Shaping a nanobody against a MaoC-like domain

An arginine stood out from a strand of the target, a MaoC-like domain-containing protein, beside a hydrophobic patch with a pair of methionines. A nanobody lay against this surface.

Target sequence: MTQHSVLFQTEQIAAYARASGDMNPIHLDEKFARSVGLPGVIAHGMLQMSIAAVVAGKAAGGPQRLRRFACRFAGMVEPGDTVTFSAEPTEPGRLQVRAVNQHGDVILTKAYAEFEPGLPPLDDDDAA

Starting nanobody: QVQLVESGGGLVRTGGSLRLSCAASGSISSGYIVKWYRQAPGLQREWIATINSDGSVIYASSVEGRFTGSRENEETVYLYLNNLEPEDTAVYYCEVTLMEEMEMYWGQGTQVTVSS

Structure prediction before any mutation:
């Protein structure tokens, strides 16, 4: 099982907003986020999917093997949360993906990846 | 389900140009993001461009000014490779993220070979 834990912090979320161009105030402005019914600012869904895809690529033996990743969000990620992303084989060419926070709350559900098992791995360093 | 097919690679001399395409087979809703990556043998995969759903494009510094990304239509995205150098030799991959469906797709890549 390949896994990686990420501590989400306000500054890291803001840096991702600048790098991605997704400056939606639900990720940056605590008061605005609460005004629209959120518990506070939340991490970008795309950031979380990107991390999950990296973990899946590592589990697949290299990102070049990935063909599909899909998930649904079951929980929000707030600054201060640590989320553990994991991937493990379920059958040839398929991985189950999980993301669970420090309280045992499920963040991603129905998460899986498909990959091409016949390709040789590039090397262990590419699995990152 | 969606499958991606990269195409347009080939053998070209230094200074030449190619047009890569990333085409989706299957139904795609609007609002998707395309990223281009490349990987040369023995090197790490390199991000080179992101084409956002609104058509805006962000480039890696290694290719800025030489490569141009554009969205042709809802199913096809191009990457124009100009002033190619031997260092651009790699397999080029596209990655599509369907934001509303929360799905990501990758193709098998297209080989670009730049000869001196």
């Amino acid at each position: 099982m390949t896994q990686h834990s990420v501590l989400f912090q306000t500054e890291q979320i803001a840096a991702y907003a600048r790098a991605s161009g997704d400056m939606n105030p639900i990720h940056l402005d605590e008061k605005f986020a609460r005004s629209v019914g959120l518990p506070g600012v939340i991490a970008h869904g795309m950031l979380q999917m990107s991390i999950a895809a990296v973990v899946a690529g590592k589990a697949a033996g290299g990102p070049q093997r990935l063909r599909r990743f899909a998930c649904r969000f079951a929980g929000m990620v707030e600054p201060g949360d640590t989320v553990t992303f994991s991937a493990e084989p379920t059958e040839p060419g398929r991985l189950q993906v999980r993301a669970v926070n420090q309280h045992g709350d499920v963040i991603l559900t129905k998460a899986y990846a498909e990959f091409e098992p016949g390709l040789p791995p590039l090397d262990d360093d590419d699995a990152a | 389900q969606v499958q991606l097919v990269e195409s347009g690679g080939g053998l070209v001399r230094t200074g030449g140009s190619l047009r890569l395409s990333c085409a989706a087979s299957g139904s795609i809703s609007s609002g998707y993001i395309v990223k281009w990556y490349r990987q040369a043998p023995g090197l790490q995969r390199e991000w080179i461009a992101t084409i956002n759903s609104d058509g805006s494009v962000i480039y890696a510094s290694s290719v800025e000014g030489r490569f141009t990304g554009s969205r042709e239509n809802e199913e096809t995205v191009y990457l124009y490779l100009n002033n190619l150098e031997p260092e651009d030799t790699a397999v080029y991959y596209c990655e599509v993220t369907l934001m509303e469906e929360m799905e990501m797709y990758w193709g098998q890549g297209t080989q670009v070979t730049v000869s001196s």

The structures and outcomes that follow are a model's predictions, plausible but never checked by experiment. Numbering is sequential along each chain, rather than by an antibody scheme.

That arginine was Arg68. At the start, the nanobody's Glu103 formed a salt bridge with it, and Tyr105 a hydrogen bond. The binder's Met102 and Met104, in the CDR3 loop, and framework Trp106 paired backbone to backbone with target Cys71, Phe69 and Arg67, respectively. Each trial applied swaps to the current lead, initially this nanobody.

1. With Lys35Arg, Thr97Tyr and Met104Gly, predicted affinity fell sharply. Binder Met104 had covered target Met49, Ala53 and Phe69, while Thr97 met target Met46 and Lys35, in CDR1, grazed target Ser50. The variant had no reliable placement. Glycine may have left a hollow, or tyrosine may have crowded the helix.

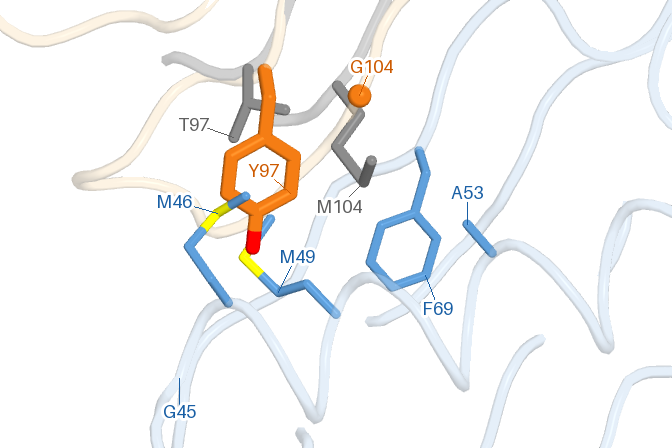
Met104Gly and Thr97Tyr overlaid on the earlier pose near target Met46, Met49 and Phe69, with old side chains gray, new ones orange and target residues blue. Each close-up shows one of several predicted models, with close polar atoms joined by dashes; the text goes by what most predictions agree on, which may be fewer bonds.

2. Lys35Leu, Met104Ile and Tyr105Trp were predicted to be very damaging. Isoleucine kept the backbone bond to target Phe69 but no longer reached Ala53. Tryptophan rested on target Arg68 without tyrosine's hydrogen bond, and leucine made no lasting contact. Which loss mattered was unclear.

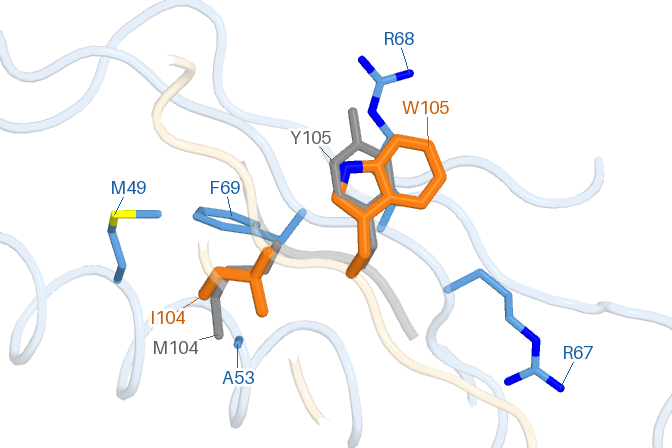
Met104Ile and Tyr105Trp beside target Ala53, Arg68 and Phe69.

3. Thr97Tyr with Met102Asp made binding far less likely, by the model, and no dependable pose emerged. Binder Met102 had nestled against target Met49, Cys71, Arg72 and Phe73. A charge would be costly in that largely oily spot, though Tyr97 was again a suspect.

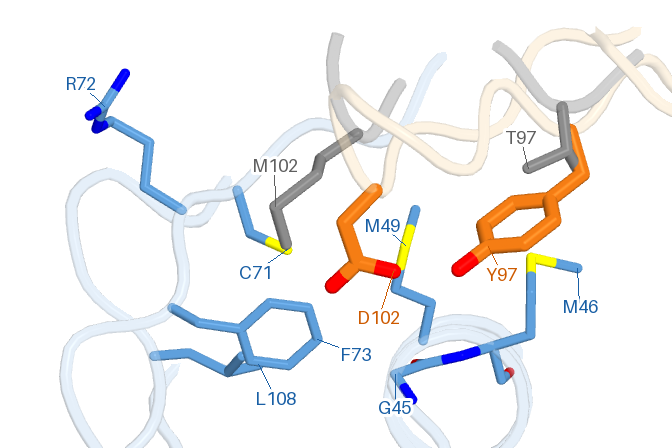
Met102Asp and Thr97Tyr overlaid on the earlier pose near target Met46, Met49 and Phe73.

4. Predicted affinity dropped steeply with Met104Trp and Tyr105Asn, and the model could not settle on a complex. Tryptophan may have been too bulky for methionine's place by target Ala53 and Phe69, and asparagine too small to cover target Arg68.

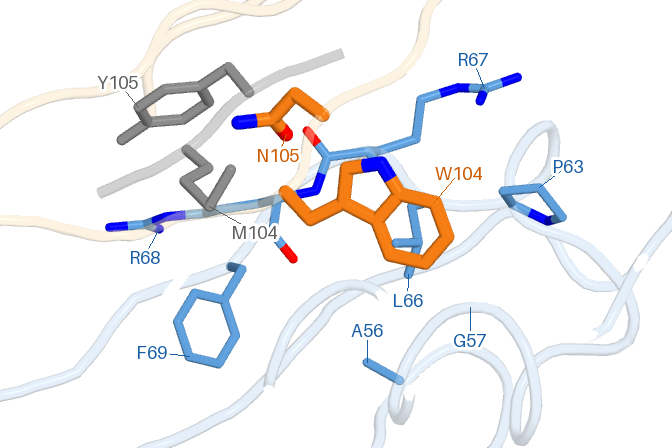
Met104Trp and Tyr105Asn overlaid on the earlier pose near target Leu66, Arg68 and Phe69.

5. Met102Trp and Tyr105Trp were predicted to be tolerated, though not advantageous, so the lead stayed. Binder Trp102 kept the backbone bond to target Cys71, gave up Arg72 and spread onto Gly45 and Met46. Trp105 still lay against target Arg68, suggesting that tyrosine's hydrogen bond was dispensable here.

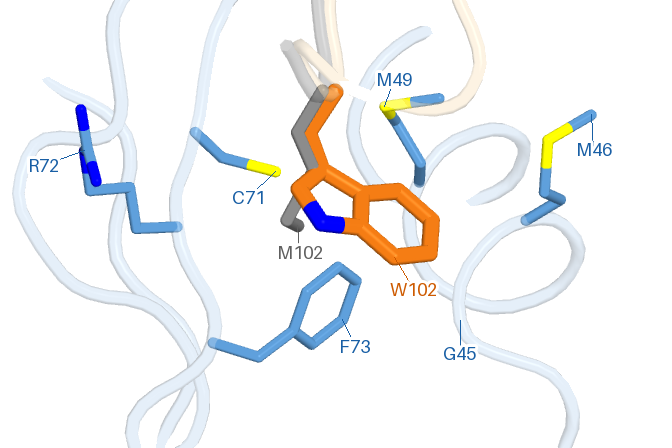
Met102Trp among target Gly45, Met46, Met49 and Phe73.

6. Met102Ala and Met104Ile left predicted affinity about level, and were not kept. Both covered less of the target but preserved their backbone bonds, while binder Ile33 gained contact with target Met46. With Ile104 and Trp105 each accommodated, the loss in trial 2 seemed to reflect Lys35Leu or the combination.

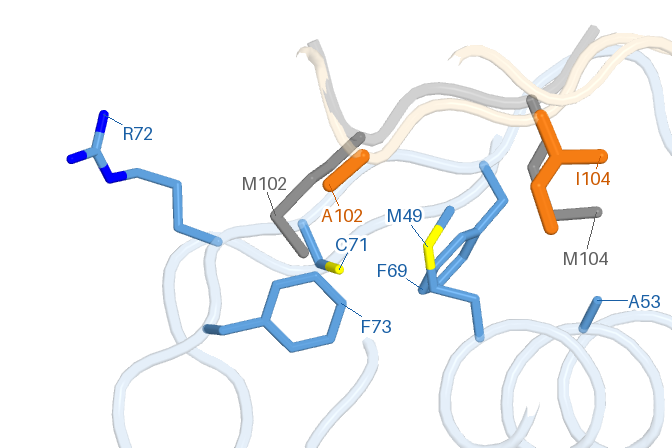
Met102Ala and Met104Ile near target Met49, Phe69 and Cys71.

7. Glu101Asn and Tyr105Arg brought a large decrease in predicted affinity. Binder position 101 only brushed target Cys71, before and after. The new arginine, however, put a positive charge close to target Arg68, where tyrosine had made a hydrogen bond. Repulsion was the likely cost.

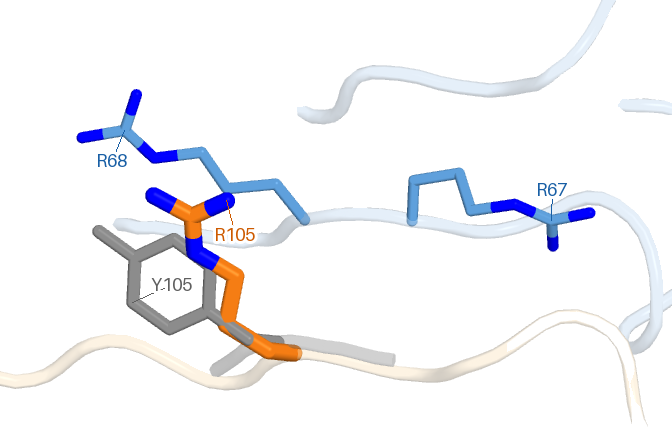
Tyr105Arg next to target Arg67 and Arg68.

8. With Ile58Arg and Met102Ala, predicted affinity rose, and this became the current lead. In CDR2, isoleucine had scarcely reached target Ala19 and Ser20; arginine lay against Ala19 and hydrogen-bonded to its backbone. Binder Ala102 retained methionine's contacts except target Arg72. The new bond plausibly helped, although neither swap was tested alone.

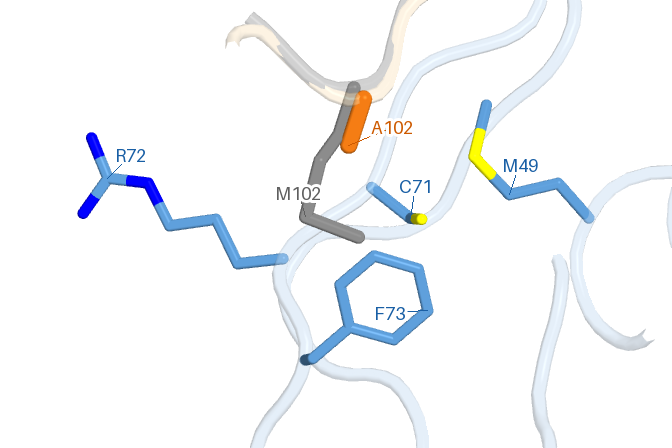
Met102Ala beside target Met49, Cys71, Arg72 and Phe73.

9. Glu101Val, Glu103Phe and Tyr105Gln were predicted to be severely damaging, leaving no trustworthy pose. In the current lead, Glu101 skimmed target Cys71, Glu103 touched Ala70 and Tyr105 leaned on Arg68. Removing negative charge and an aromatic ring near that arginine may have spoiled the match.

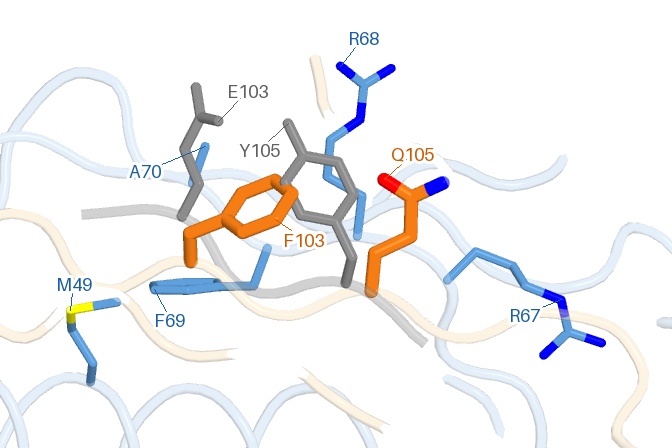
Glu103Phe and Tyr105Gln overlaid on the earlier pose near target Arg68 and Ala70.

10. Glu103Tyr with Tyr105Gly was much less likely to bind, by the model, which found no convincing arrangement. The acid by target Ala70 and the ring on target Arg68 were both gone again. Glycine's flexibility could also have loosened the strand pairing.

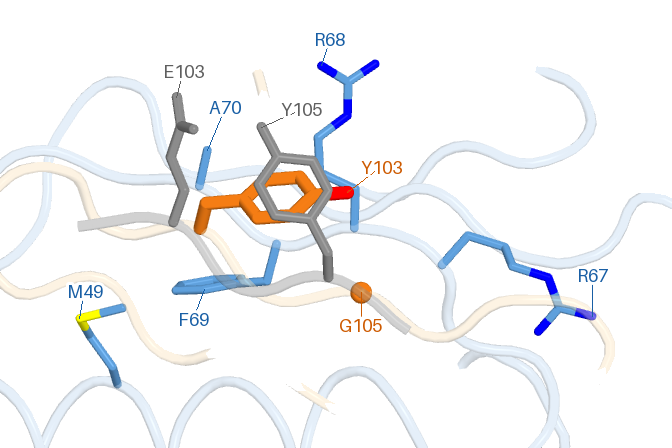
Glu103Tyr and Tyr105Gly overlaid on the earlier pose near target Arg68 and Ala70.

11. Predicted affinity decreased with Arg58Leu and Tyr105Ile. Leucine could not hydrogen-bond to target Ala19 and hardly touched it, while isoleucine only grazed target Arg67 and Arg68. Binder Val2 and Glu103 picked up contacts with Arg68, apparently too little to compensate.

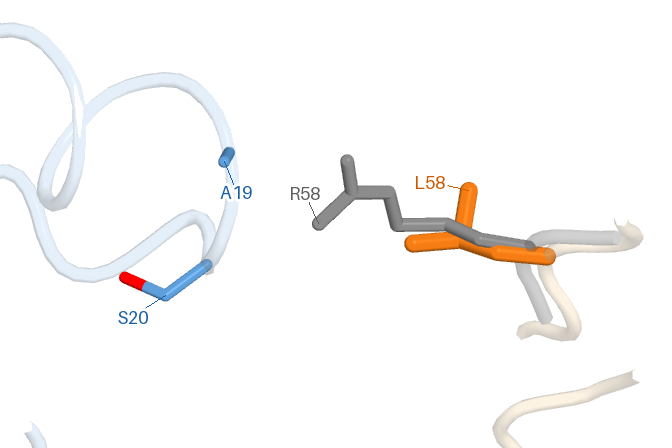
Arg58Leu beside target Ala19 and Ser20.

12. Ala102Phe, Glu103Ile and Tyr105Trp lowered predicted affinity greatly. Each new side chain met the same target residues as its predecessor, so the contacts did not explain the fall. Since aromatics at binder positions 102 and 105 had been tolerated in trial 5, losing the charge of Glu103 was a reasonable suspect.

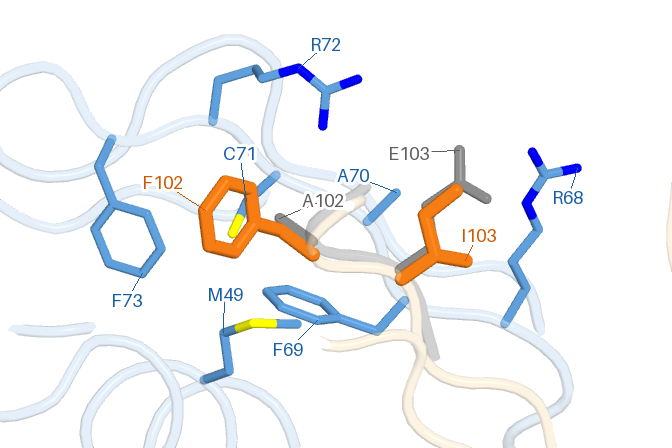
Ala102Phe and Glu103Ile near target Met49, Arg68, Ala70 and Phe73.

13. Val34Ala, Asn52Phe and Met99Pro were predicted to be advantageous, and all passed into the current lead. In CDR2, phenylalanine settled on target Ser20, where asparagine had made no stable contact. Proline kept methionine's contact with target Met46, and binder position 34 stayed off the interface. Added packing or a stiffer CDR3 could have contributed.

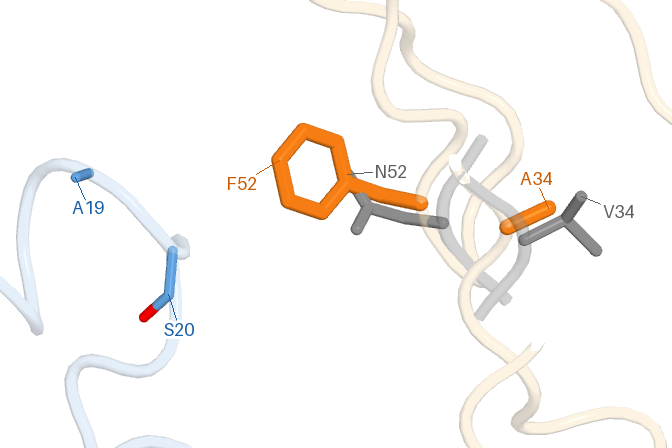
Asn52Phe and Val34Ala, with target Ala19 and Ser20.

14. With Ile33Asp, Phe52Ser and Ala102Tyr, predicted affinity fell. Aspartate lost isoleucine's hold on target Met46, as did the unchanged binder Pro99, and serine lost the ring's contact with target Ser20. Tyrosine reached target Arg72, and new hydrogen bonds formed to target Arg67 and Arg68, but the lost packing probably outweighed them.

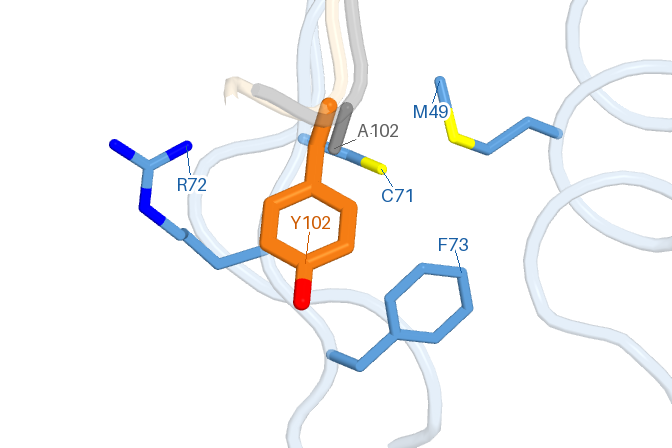
Ala102Tyr among target Met49, Cys71, Arg72 and Phe73.

15. Arg58Tyr, Met104Ala and Tyr105Met made the nanobody far less likely to bind, by the model, and its position became uncertain. The swaps replaced the side chains that had bonded to target Ala19, covered Met49 and Phe69, and rested on Arg68. Any of these could have mattered.

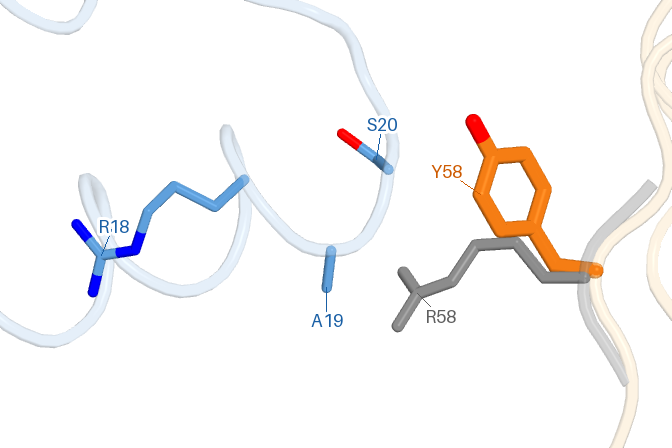
Arg58Tyr overlaid on the earlier pose near target Arg18, Ala19 and Ser20.

16. Ala102Ile and Tyr105Gln caused a steep fall in predicted affinity, with no credible pose. Branched isoleucine may have fitted poorly where alanine met target Met49, Cys71 and Phe73. Bulk alone seemed unlikely, as tryptophan had fitted there, and glutamine again removed the ring from target Arg68.

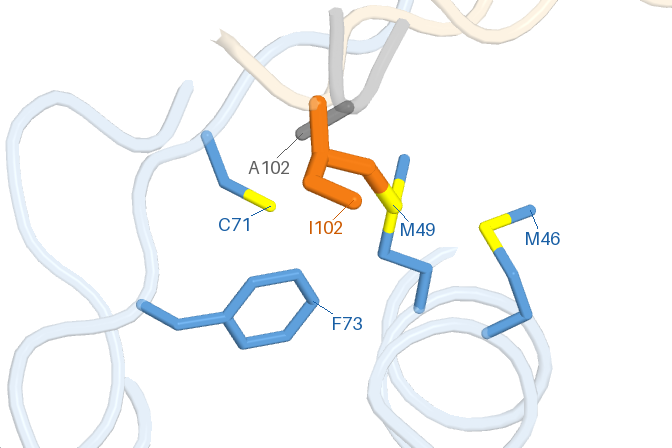
Ala102Ile near target Met46, Met49, Cys71 and Phe73.

17. Phe52Tyr and Thr97Pro were predicted to be highly damaging. Tyrosine only skimmed target Ser20, where phenylalanine had packed. Proline still touched target Met46, but binder Ala102 lost target Met49, and binder Met104 traded target Ala53 for Met46. Proline may have distorted the base of CDR3.

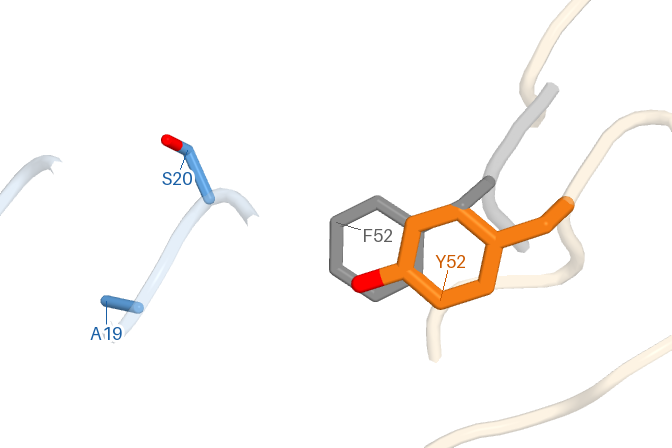
Phe52Tyr beside target Ala19 and Ser20.

The best design was therefore that of trial 13, carrying Val34Ala, Asn52Phe, Ile58Arg, Met99Pro and Met102Ala. Its predicted affinity was far above the starting nanobody's, and its interface was modelled with confidence.

Final nanobody: QVQLVESGGGLVRTGGSLRLSCAASGSISSGYIAKWYRQAPGLQREWIATIFSDGSVRYASSVEGRFTGSRENEETVYLYLNNLEPEDTAVYYCEVTLPEEAEMYWGQGTQVTVSS

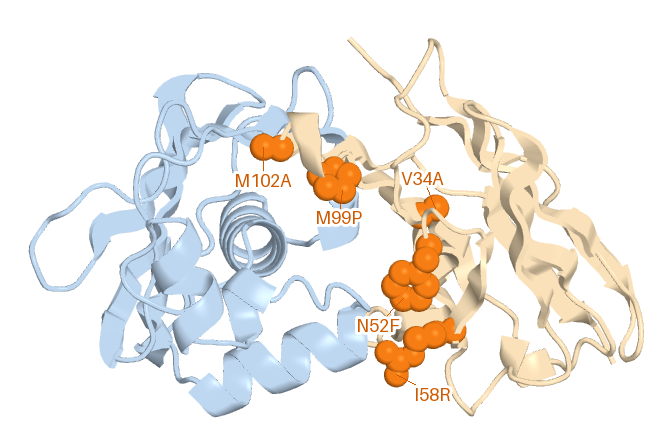
The final complex, with the target pale blue, the binder pale orange and the changed side chains as orange spheres.

What did this target want? The predictions favored backbone pairing of binder positions 102, 104 and 106 with target Cys71, Phe69 and Arg67. Position 102 accepted alanine, methionine or tryptophan, and 104 suited a medium-sized hydrophobic side chain, methionine or isoleucine. Trp106, never varied, spanned target Ala53 and Leu66 through Phe69. Target Arg68 was best served by binder Glu103, salt-bridged to it in the final model, and an aromatic ring at 105. On the helices, the model favored binder Ile33, Thr97 and Pro99 against target Met46, Phe52 against Ser20, and Arg58 reaching the backbone of Ala19.

With the caveat that swaps always came in groups, the predictions argued against a positive or nonaromatic side chain at binder position 105, losing the acid at 103, a tiny or very bulky residue at 104, aspartate at 33 or 102, and tyrosine or proline at 97.